Client: The target is the ribonuclease VapC: MIVVDANVLIAWWTPGDRHADLAAEILDTEDDLILHPVTLAETLVWPVREGREDEAVQDIVRLGIDRHVPLLDEPLDVARLRGTTKLRLPDAYVLATSIELNATLATFDPRLADAARERGVAVVGA

The starting minibinder is: MTNQEEFREIKRIMKPKGPAPEVDEKALQRAEDLLAAVENGERDPLSEAQRAELIRKTEKAIRHLREFLALKAA

Modelled complex:
């Protein structure tokens, strides 16, 4: 089970991205991929700016990623992470999801990777 | 072809990049046929744990294929 950060999906979707091959490898090696709705929104900003959001949504849905349905206490879990780290809000959602699910976190962001490892979350990509 | 190999082929068809056929109702039917085969113990005697996991993964693939086909139709 892997929780996917936006930068992995963006790299995978973007031709010529320096991480495109590694992103594809991460997404291909695990059948249980999880995506938070906040992360999906973050991923789609660039496709929207290009007028290609329908294509990006179709590609992500076809890939077979499950959208995370958070527990009722997620806002408190995210607030605790924000209060004890310097993570940006979207990164706190990704990390909270990885902790809730006891899942590996896929990210290319070294700050998010470090925060995850400090909390016993396995990381791929960074 | 084993049930596990069939599952991998369905996942290959679902990949949006590379040389893969169009995802259509045939891909969904193929996944539904696989679920039935796994549940009945056809072609492969799997352990109980292996069968449960393959059933779970195949049901998930069916749900994703249905979502994708509904999205294409809209």
């Amino acid at each position: 089970m892997i929780v996917v950060d936006a930068n992995v999906l963006i790299a995978w979707w973007t031709p010529g991205d320096r991480h495109a091959d590694l992103a594809a490898e991460i997404l291909d090696t695990e059948d249980d991929l999880i995506l938070h709705p906040v992360t999906l929104a973050e991923t789609l900003v660039w496709p929207v700016r290009e007028g290609r959001e329908d294509e990006a949504v179709q590609d992500i849905v076809r890939l077979g990623i499950d959208r995370h349905v958070p527990l009722l206490d997620e806002p408190l879990d995210v607030a605790r992470l924000r209060g004890t780290t310097k993570l940006r809000l979207p990164d706190a959602y990704v990390l909270a999801t990885s902790i809730e699910l006891n899942a590996t976190l896929a990210t290319f962001d070294p700050r998010l990777a470090d925060a995850a490892r400090e909390r016993g979350v396995a990381v791929v990509g960074a | 072809m084993t049930n596990q190999e069939e599952f991998r082929e369905i996942k290959r068809i679902m990949k949006p990049k590379g040389p893969a056929p169009e995802v259509d109702e045939k891909a969904l039917q193929r996944a539904e046929d696989l679920l039935a085969a796994v549940e009945n113990g056809e072609r492969d005697p799997l352990s109980e744990a292996q069968r449960a996991e393959l059933i779970r993964k195949t049901e998930k693939a069916i749900r994703h294929l249905r979502e994708f086909l509904a999205l294409k139709a809209a």

Consultant: Every structure and binding outcome we discuss is computed, not measured.

Client: The first round is L71V. Binder Leu71, in helix 3, rests against target Gln58 and Val61. Does predicted binding drop?

Consultant: No, it holds steady. The shorter valine keeps only the target Gln58 contact, so the extra reach seems dispensable. The starting design remains the parent, the one each mutation builds on.

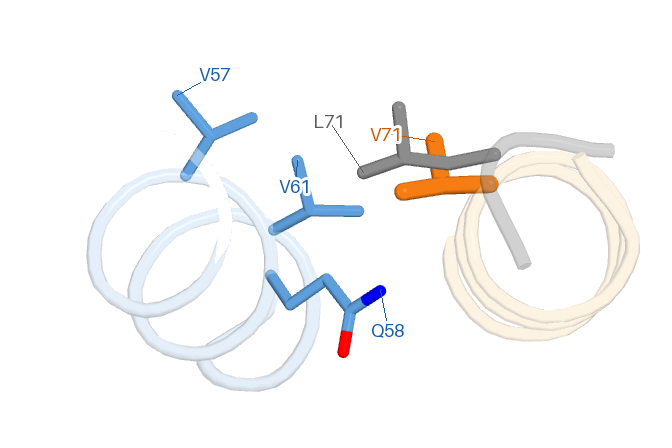
L71V beside target Val57, Gln58 and Val61, with the old side chain gray, the new one orange and target residues blue. The close-ups each come from a single predicted structure, whose polar contacts are dashed; the discussion ignores those that don't recur across predictions.

Client: Binder Met14 makes a backbone hydrogen bond to target Arg62, Lys57 forms a salt bridge with target Asp31, and Glu67 touches target Val61. Do M14R, K57S and E67G together help or hurt?

Consultant: They hurt predicted binding badly, and no reliable bound arrangement emerges. Serine cannot form the salt bridge and glycine may loosen helix 3, but the effects cannot be separated.

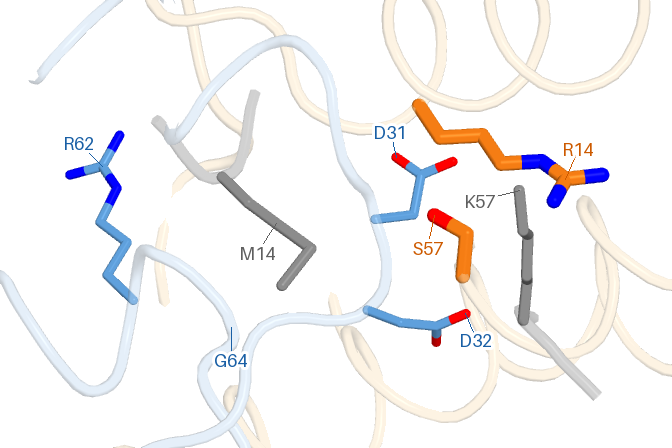
M14R and K57S laid onto the parent's pose, near target Asp31, Asp32 and Arg62.

Client: Binder Asn3, in helix 1, has no lasting target contact. True or false: N3L would favor binding.

Consultant: True, by prediction, and this becomes the parent. Leu3 makes no lasting contact either, but binder Arg8 and Lys57 now engage target Glu30. Binder Glu53 loses an unfavorable approach to target Asp32, while binder Phe7 and Val23 lose their packing. Leucine suits helices better than asparagine, so the benefit may be indirect.

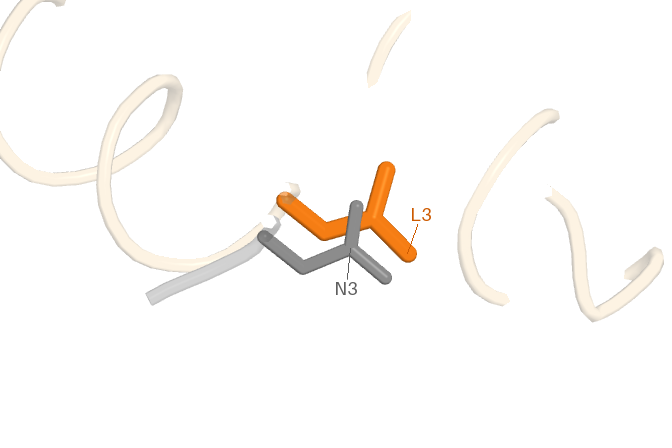
N3L, with no target residue near enough to draw.

Client: The binder's loop residue Pro16 nestles against target Trp12, Asp59, Arg62 and Leu63. Judge P16R: does binding drop?

Consultant: Yes, the predicted drop is large, with no dependable placement. In this parent, the loop may rely on proline's rigidity and compact fit.

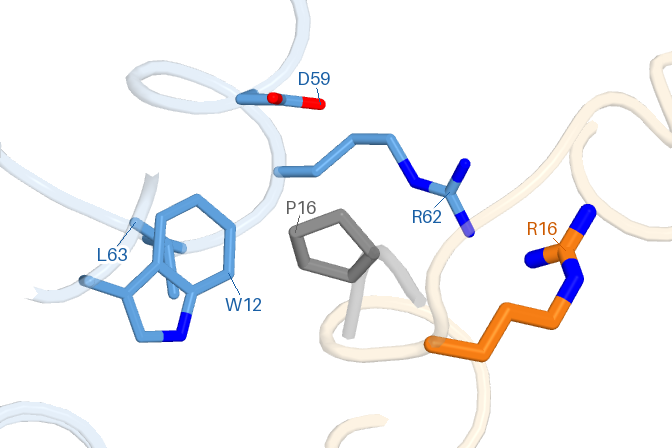
P16R laid onto the parent's pose, among target Trp12, Asp59, Arg62 and Leu63.

Client: Binder His64, in helix 3, lies against target Gly64 and hydrogen-bonds to target Asp66. Does H64V help or hurt?

Consultant: It hurts predicted binding. Valine touches target Arg62 instead, and the binder's links to target Glu30 disappear. Its side chain cannot hydrogen-bond to aspartate, which probably contributes.

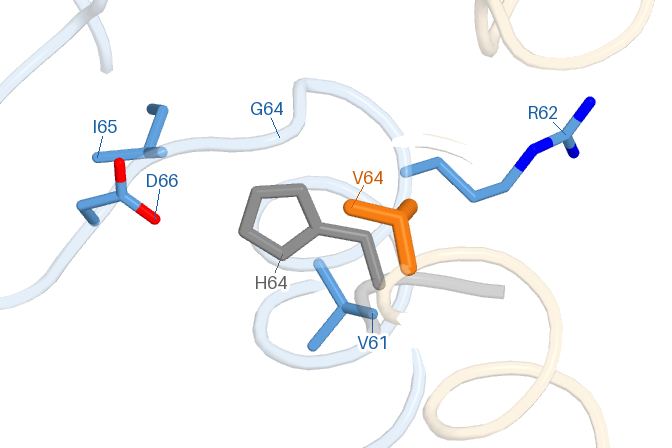
H64V near target Arg62, Gly64 and Asp66.

Client: Binder Lys11, in helix 1, grazes target Leu63 and Gly64. True or false: K11L would favor binding.

Consultant: False; predicted binding is about the same. Leucine contacts target Glu30, while binder Lys15 trades its salt bridge with target Asp28 for hydrogen bonds to the target backbone. These changes may cancel, and the parent stays.

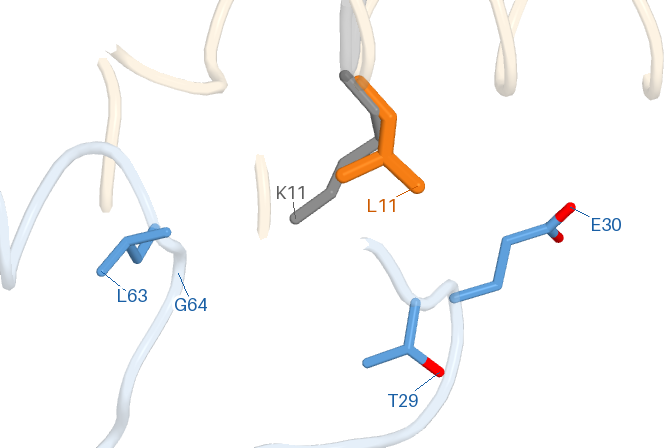
K11L near target Glu30, Leu63 and Gly64.

Client: Now P16R, K17P and P19G, all in the binder's loop. Pro16 sits by target Trp12, Lys17 touches that tryptophan and hydrogen-bonds to its backbone, and Pro19 has no regular partner. Does binding drop?

Consultant: Yes, steeply in the prediction, leaving the pose uncertain. Relocating prolines probably reshapes the loop, though P16R alone is already damaging in this parent.

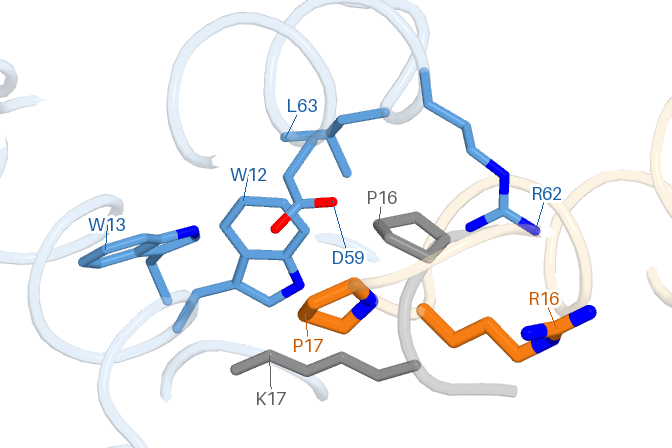
P16R and K17P near target Trp12, Trp13 and Arg62.

Client: Binder Met14 bonds through its backbone to target Arg62, Arg63 pairs with target Asp66, and Leu71 touches target Gln58. Do M14Q, R63V and L71A help or hurt?

Consultant: They hurt greatly, with no convincing complex predicted. Losing a salt bridge along with hydrophobic bulk could explain it, but no single mutation can be blamed.

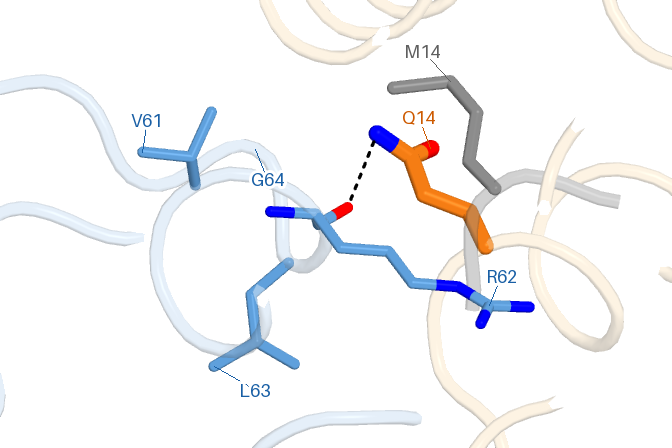
M14Q near target Val61, Arg62, Leu63 and Gly64.

Client: Binder Lys17 holds target Trp12, His64 bonds to target Asp66, and Leu71 meets target Gln58. True or false: K17A, H64L and L71W would favor binding.

Consultant: False; they are predicted to disfavor it strongly, and the binder finds no clear position. Leucine, like valine, lacks histidine's hydrogen bonding, though the trimmed lysine or bulky tryptophan may also matter.

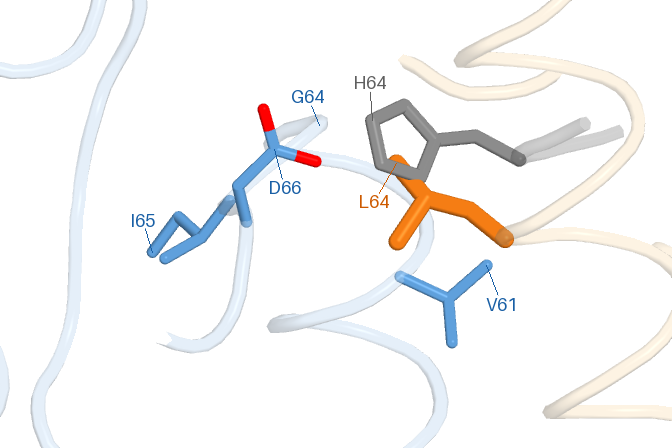
H64L near target Val61, Gly64 and Asp66.

Client: Binder Lys15 pairs with target Asp28 and bonds through its backbone to target Arg62. Arg63 pairs with target Asp66, and Lys72 brushes target Gln58. With K15T, R63N and K72S, does binding drop?

Consultant: Yes, predicted binding falls sharply. Thr15 leans on target Leu63, Asn63 has no stable partner, and Ser72 still brushes target Gln58. Losing salt bridges to this acidic surface is a plausible cause, and the binder's loop sheds contacts too.

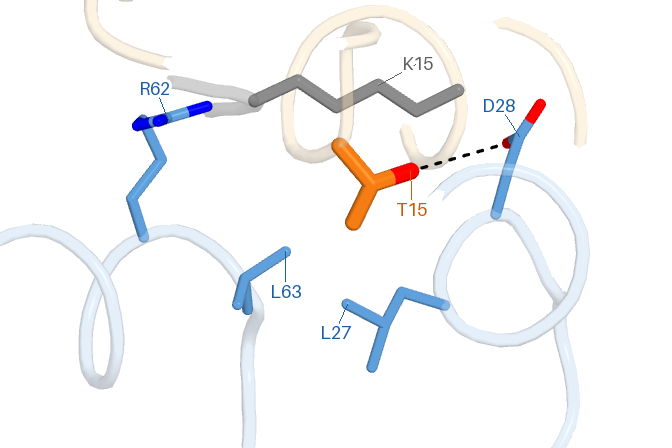
K15T near target Leu27, Asp28, Arg62 and Leu63.

Client: Binder Phe68 packs against target Gln58 and Arg62, while binder Lys11 and Lys72 only skim the surface. Do K11Y, F68E and K72A help or hurt?

Consultant: They hurt severely in the prediction, with no trustworthy pose. Replacing an aromatic ring with a negative charge near an acidic surface is a suspect, but that change is not isolated.

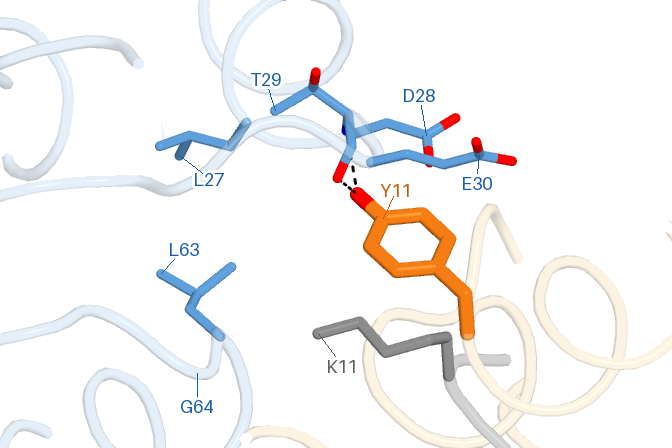
K11Y near target Asp28, Glu30 and Leu63.

Client: Binder Arg56, in helix 3, forms a salt bridge with target Asp32. True or false: R56A would favor binding.

Consultant: False; it is expected to disfavor binding. Alanine makes no lasting contact, and binder Lys57 loses its bond to the backbone of target Glu30. The charge pair appears useful.

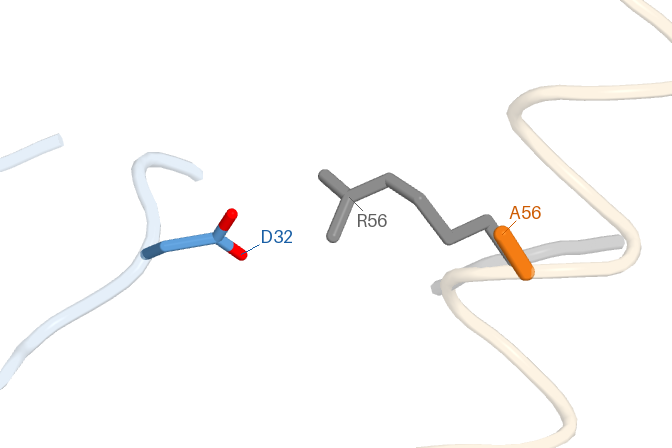
R56A beside target Asp32.

Client: Binder Pro19 has no consistent target contact. Judge P19G alone: does binding drop?

Consultant: No, predicted binding holds, and the parent stays. Glycine is likewise unengaged, although binder Arg8 shifts from target Glu30 to Asp31. This loop position seems to tolerate flexibility here.

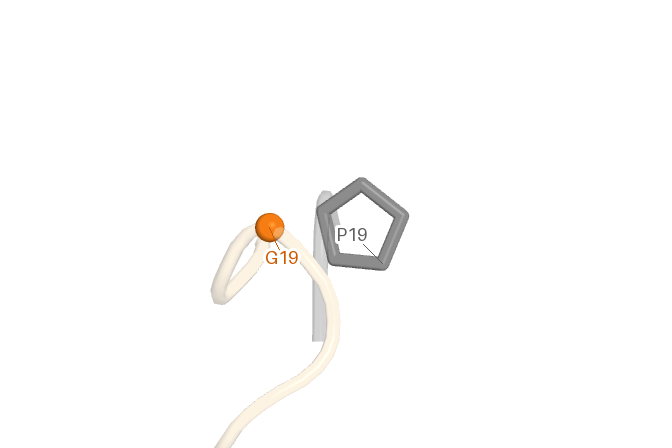
P19G, with no target residue near enough to draw.

Client: Binder Lys72, near the end of helix 3, just reaches target Gln58. Does K72R help or hurt?

Consultant: Neither, by prediction, so it is not kept. Arginine preserves both the charge and the glancing contact, which probably explains the tie.

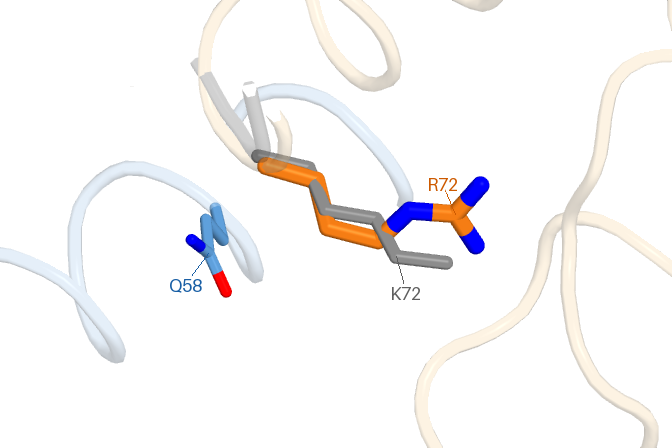
K72R beside target Gln58.

Client: Binder Pro16 fits against target Trp12, Asp59, Arg62 and Leu63. Binder Lys60 bridges target Asp32 and Asp66, and binder Leu65 has no steady target contact. True or false: P16R, K60T and L65I would favor binding.

Consultant: True, predicted binding improves, and this is the new parent. The pose shifts. Arg16 bonds through its backbone to target Arg62, Thr60 grazes target Asp66, and Ile65 stays uninvolved. Binder Met14 gains packing against target Arg62, binder Phe7 and Arg8 engage target Asp31, and binder Lys15 leaves target Asp28 and Arg62. Since P16R alone is damaging, one or both companions may allow a pose that accommodates it.

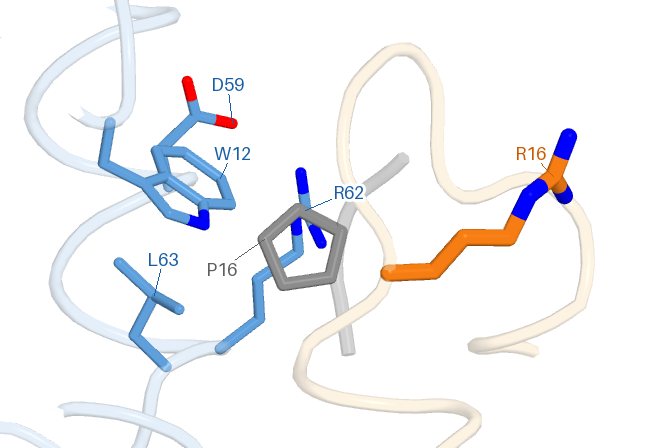
P16R near target Trp12, Asp59, Arg62 and Leu63.

Client: Binder Gln4 and Pro19 lack regular target partners, and Lys72 skims target Gln58. With Q4E, P19G and K72R, does binding drop?

Consultant: Yes, the predicted loss is large. Glu4 and Arg72 make no lasting contact, Gly19 grazes target Arg62, and binder Phe7 and Arg8 slide from target Asp31 to Glu30. Added negative charge may be unwelcome, but the other two mutations are known to be neutral only in the previous parent.

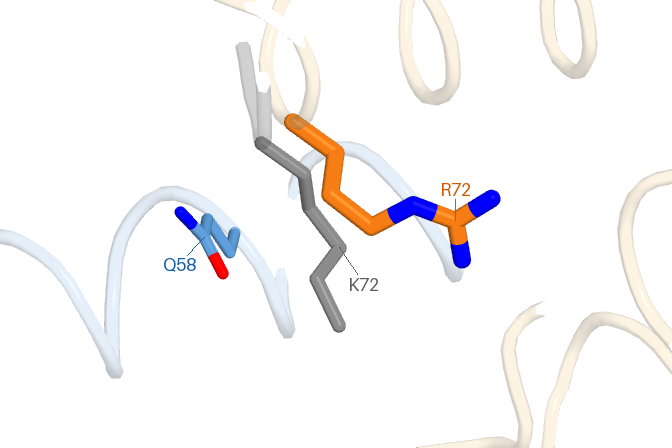
K72R with target Gln58.

Client: Binder Pro45 sits in a loop without a stable target contact. Does P45G help or hurt?

Consultant: Neither, in the prediction. Glycine makes no stable contact either, so the site seems peripheral. The parent is unchanged.

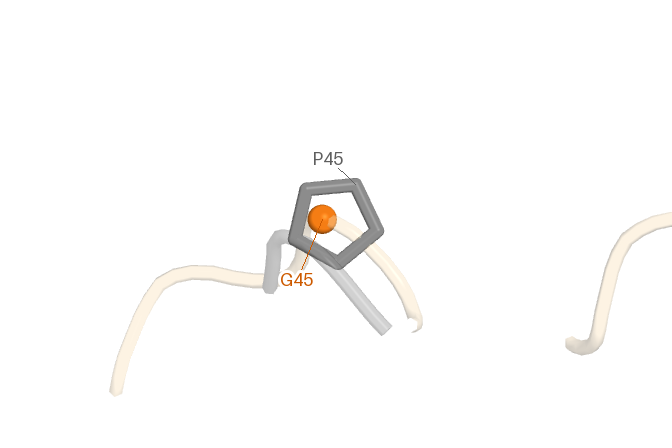
P45G, with no target residue near enough to draw.

Client: Binder Lys17 now lies against target Trp12 and hydrogen-bonds to the backbone of target Ala20. True or false: K17P would favor binding.

Consultant: False; it strongly disfavors modelled binding. Proline still touches target Trp12 but cannot donate the hydrogen bond, and binder Met14 loses its packing against target Arg62. The missing bond and a constrained loop may both contribute.

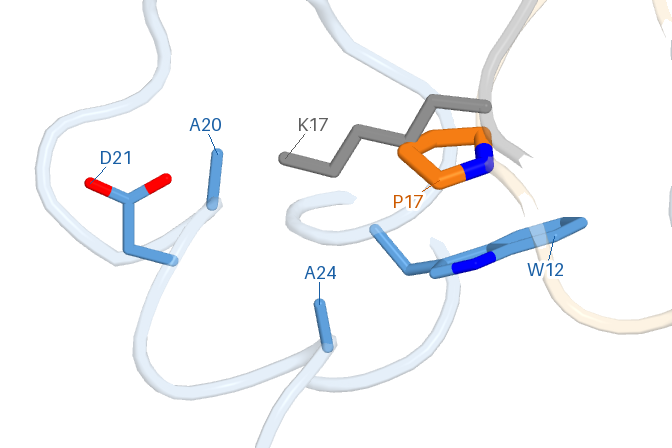
K17P near target Trp12, Ala20, Asp21 and Ala24.

Client: Binder Lys11 grazes target Asp31 and Gly64. Binder Lys15 bonds to the backbone of target Leu27 and Glu30 and touches target Leu27 and Leu63. Binder Ala20 rests on target Arg62. With K11Q, K15R and A20S, does binding drop?

Consultant: Yes, predicted binding drops heavily. Gln11 bonds to target Asp31 and Arg15 adds bonds to the target backbone, while Ser20 only skims target Arg62. Binder Phe7 loses its packing and binder Lys17 its hydrogen bond. Those losses may matter, but the contacts do not clearly explain so large a fall.

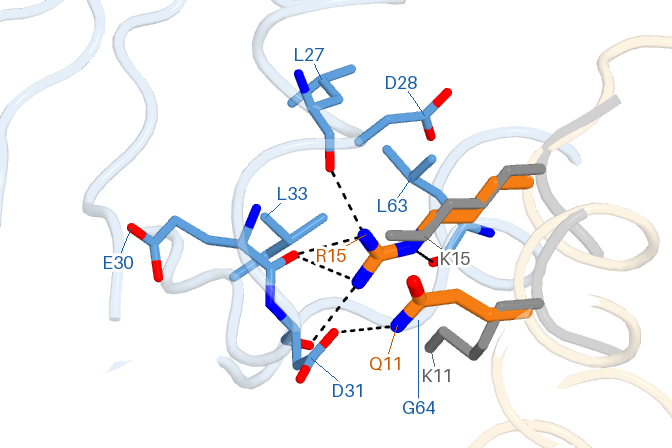
K15R and K11Q near target Leu27, Glu30, Asp31 and Leu63.

Client: Which design is best overall?

Consultant: The one carrying N3L, P16R, K60T and L65I, predicted to bind far better than the start: MTLQEEFREIKRIMKRKGPAPEVDEKALQRAEDLLAAVENGERDPLSEAQRAELIRKTETAIRHIREFLALKAA

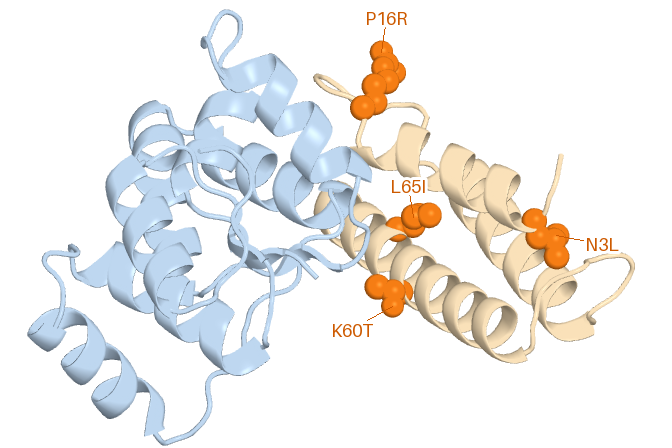
The final complex, with the target pale blue, the binder pale orange and side chains that differ from the start as orange spheres.

Client: What does this target want from a binder?

Consultant: The predictions favor positive side chains facing its acidic patch: binder Arg8 and Lys57 at target Asp31, Arg56 at target Asp32, and Arg63 at target Asp66, where binder His64 adds a hydrogen bond. They also favor a lysine at binder position 17 that lies along target Trp12 and reaches the target backbone. Single mutations support binder Lys17, Arg56 and His64 most directly.

In the confidently predicted final interface, binder Met14, Arg16 and Gly18 hold target Arg62 through their backbones, and binder Lys15 bonds to the backbone of target Leu27 and Glu30. Hydrophobic binder Phe68 and Leu71 cover the area around target Gln58, while a helix-friendly leucine at binder position 3 seems to help indirectly.

The predictions argue against proline at binder position 17, small nonpolar replacements at 56 or 64, and arginine at 16 on its own. Extra hydrogen bonds alone do not ensure better predicted binding.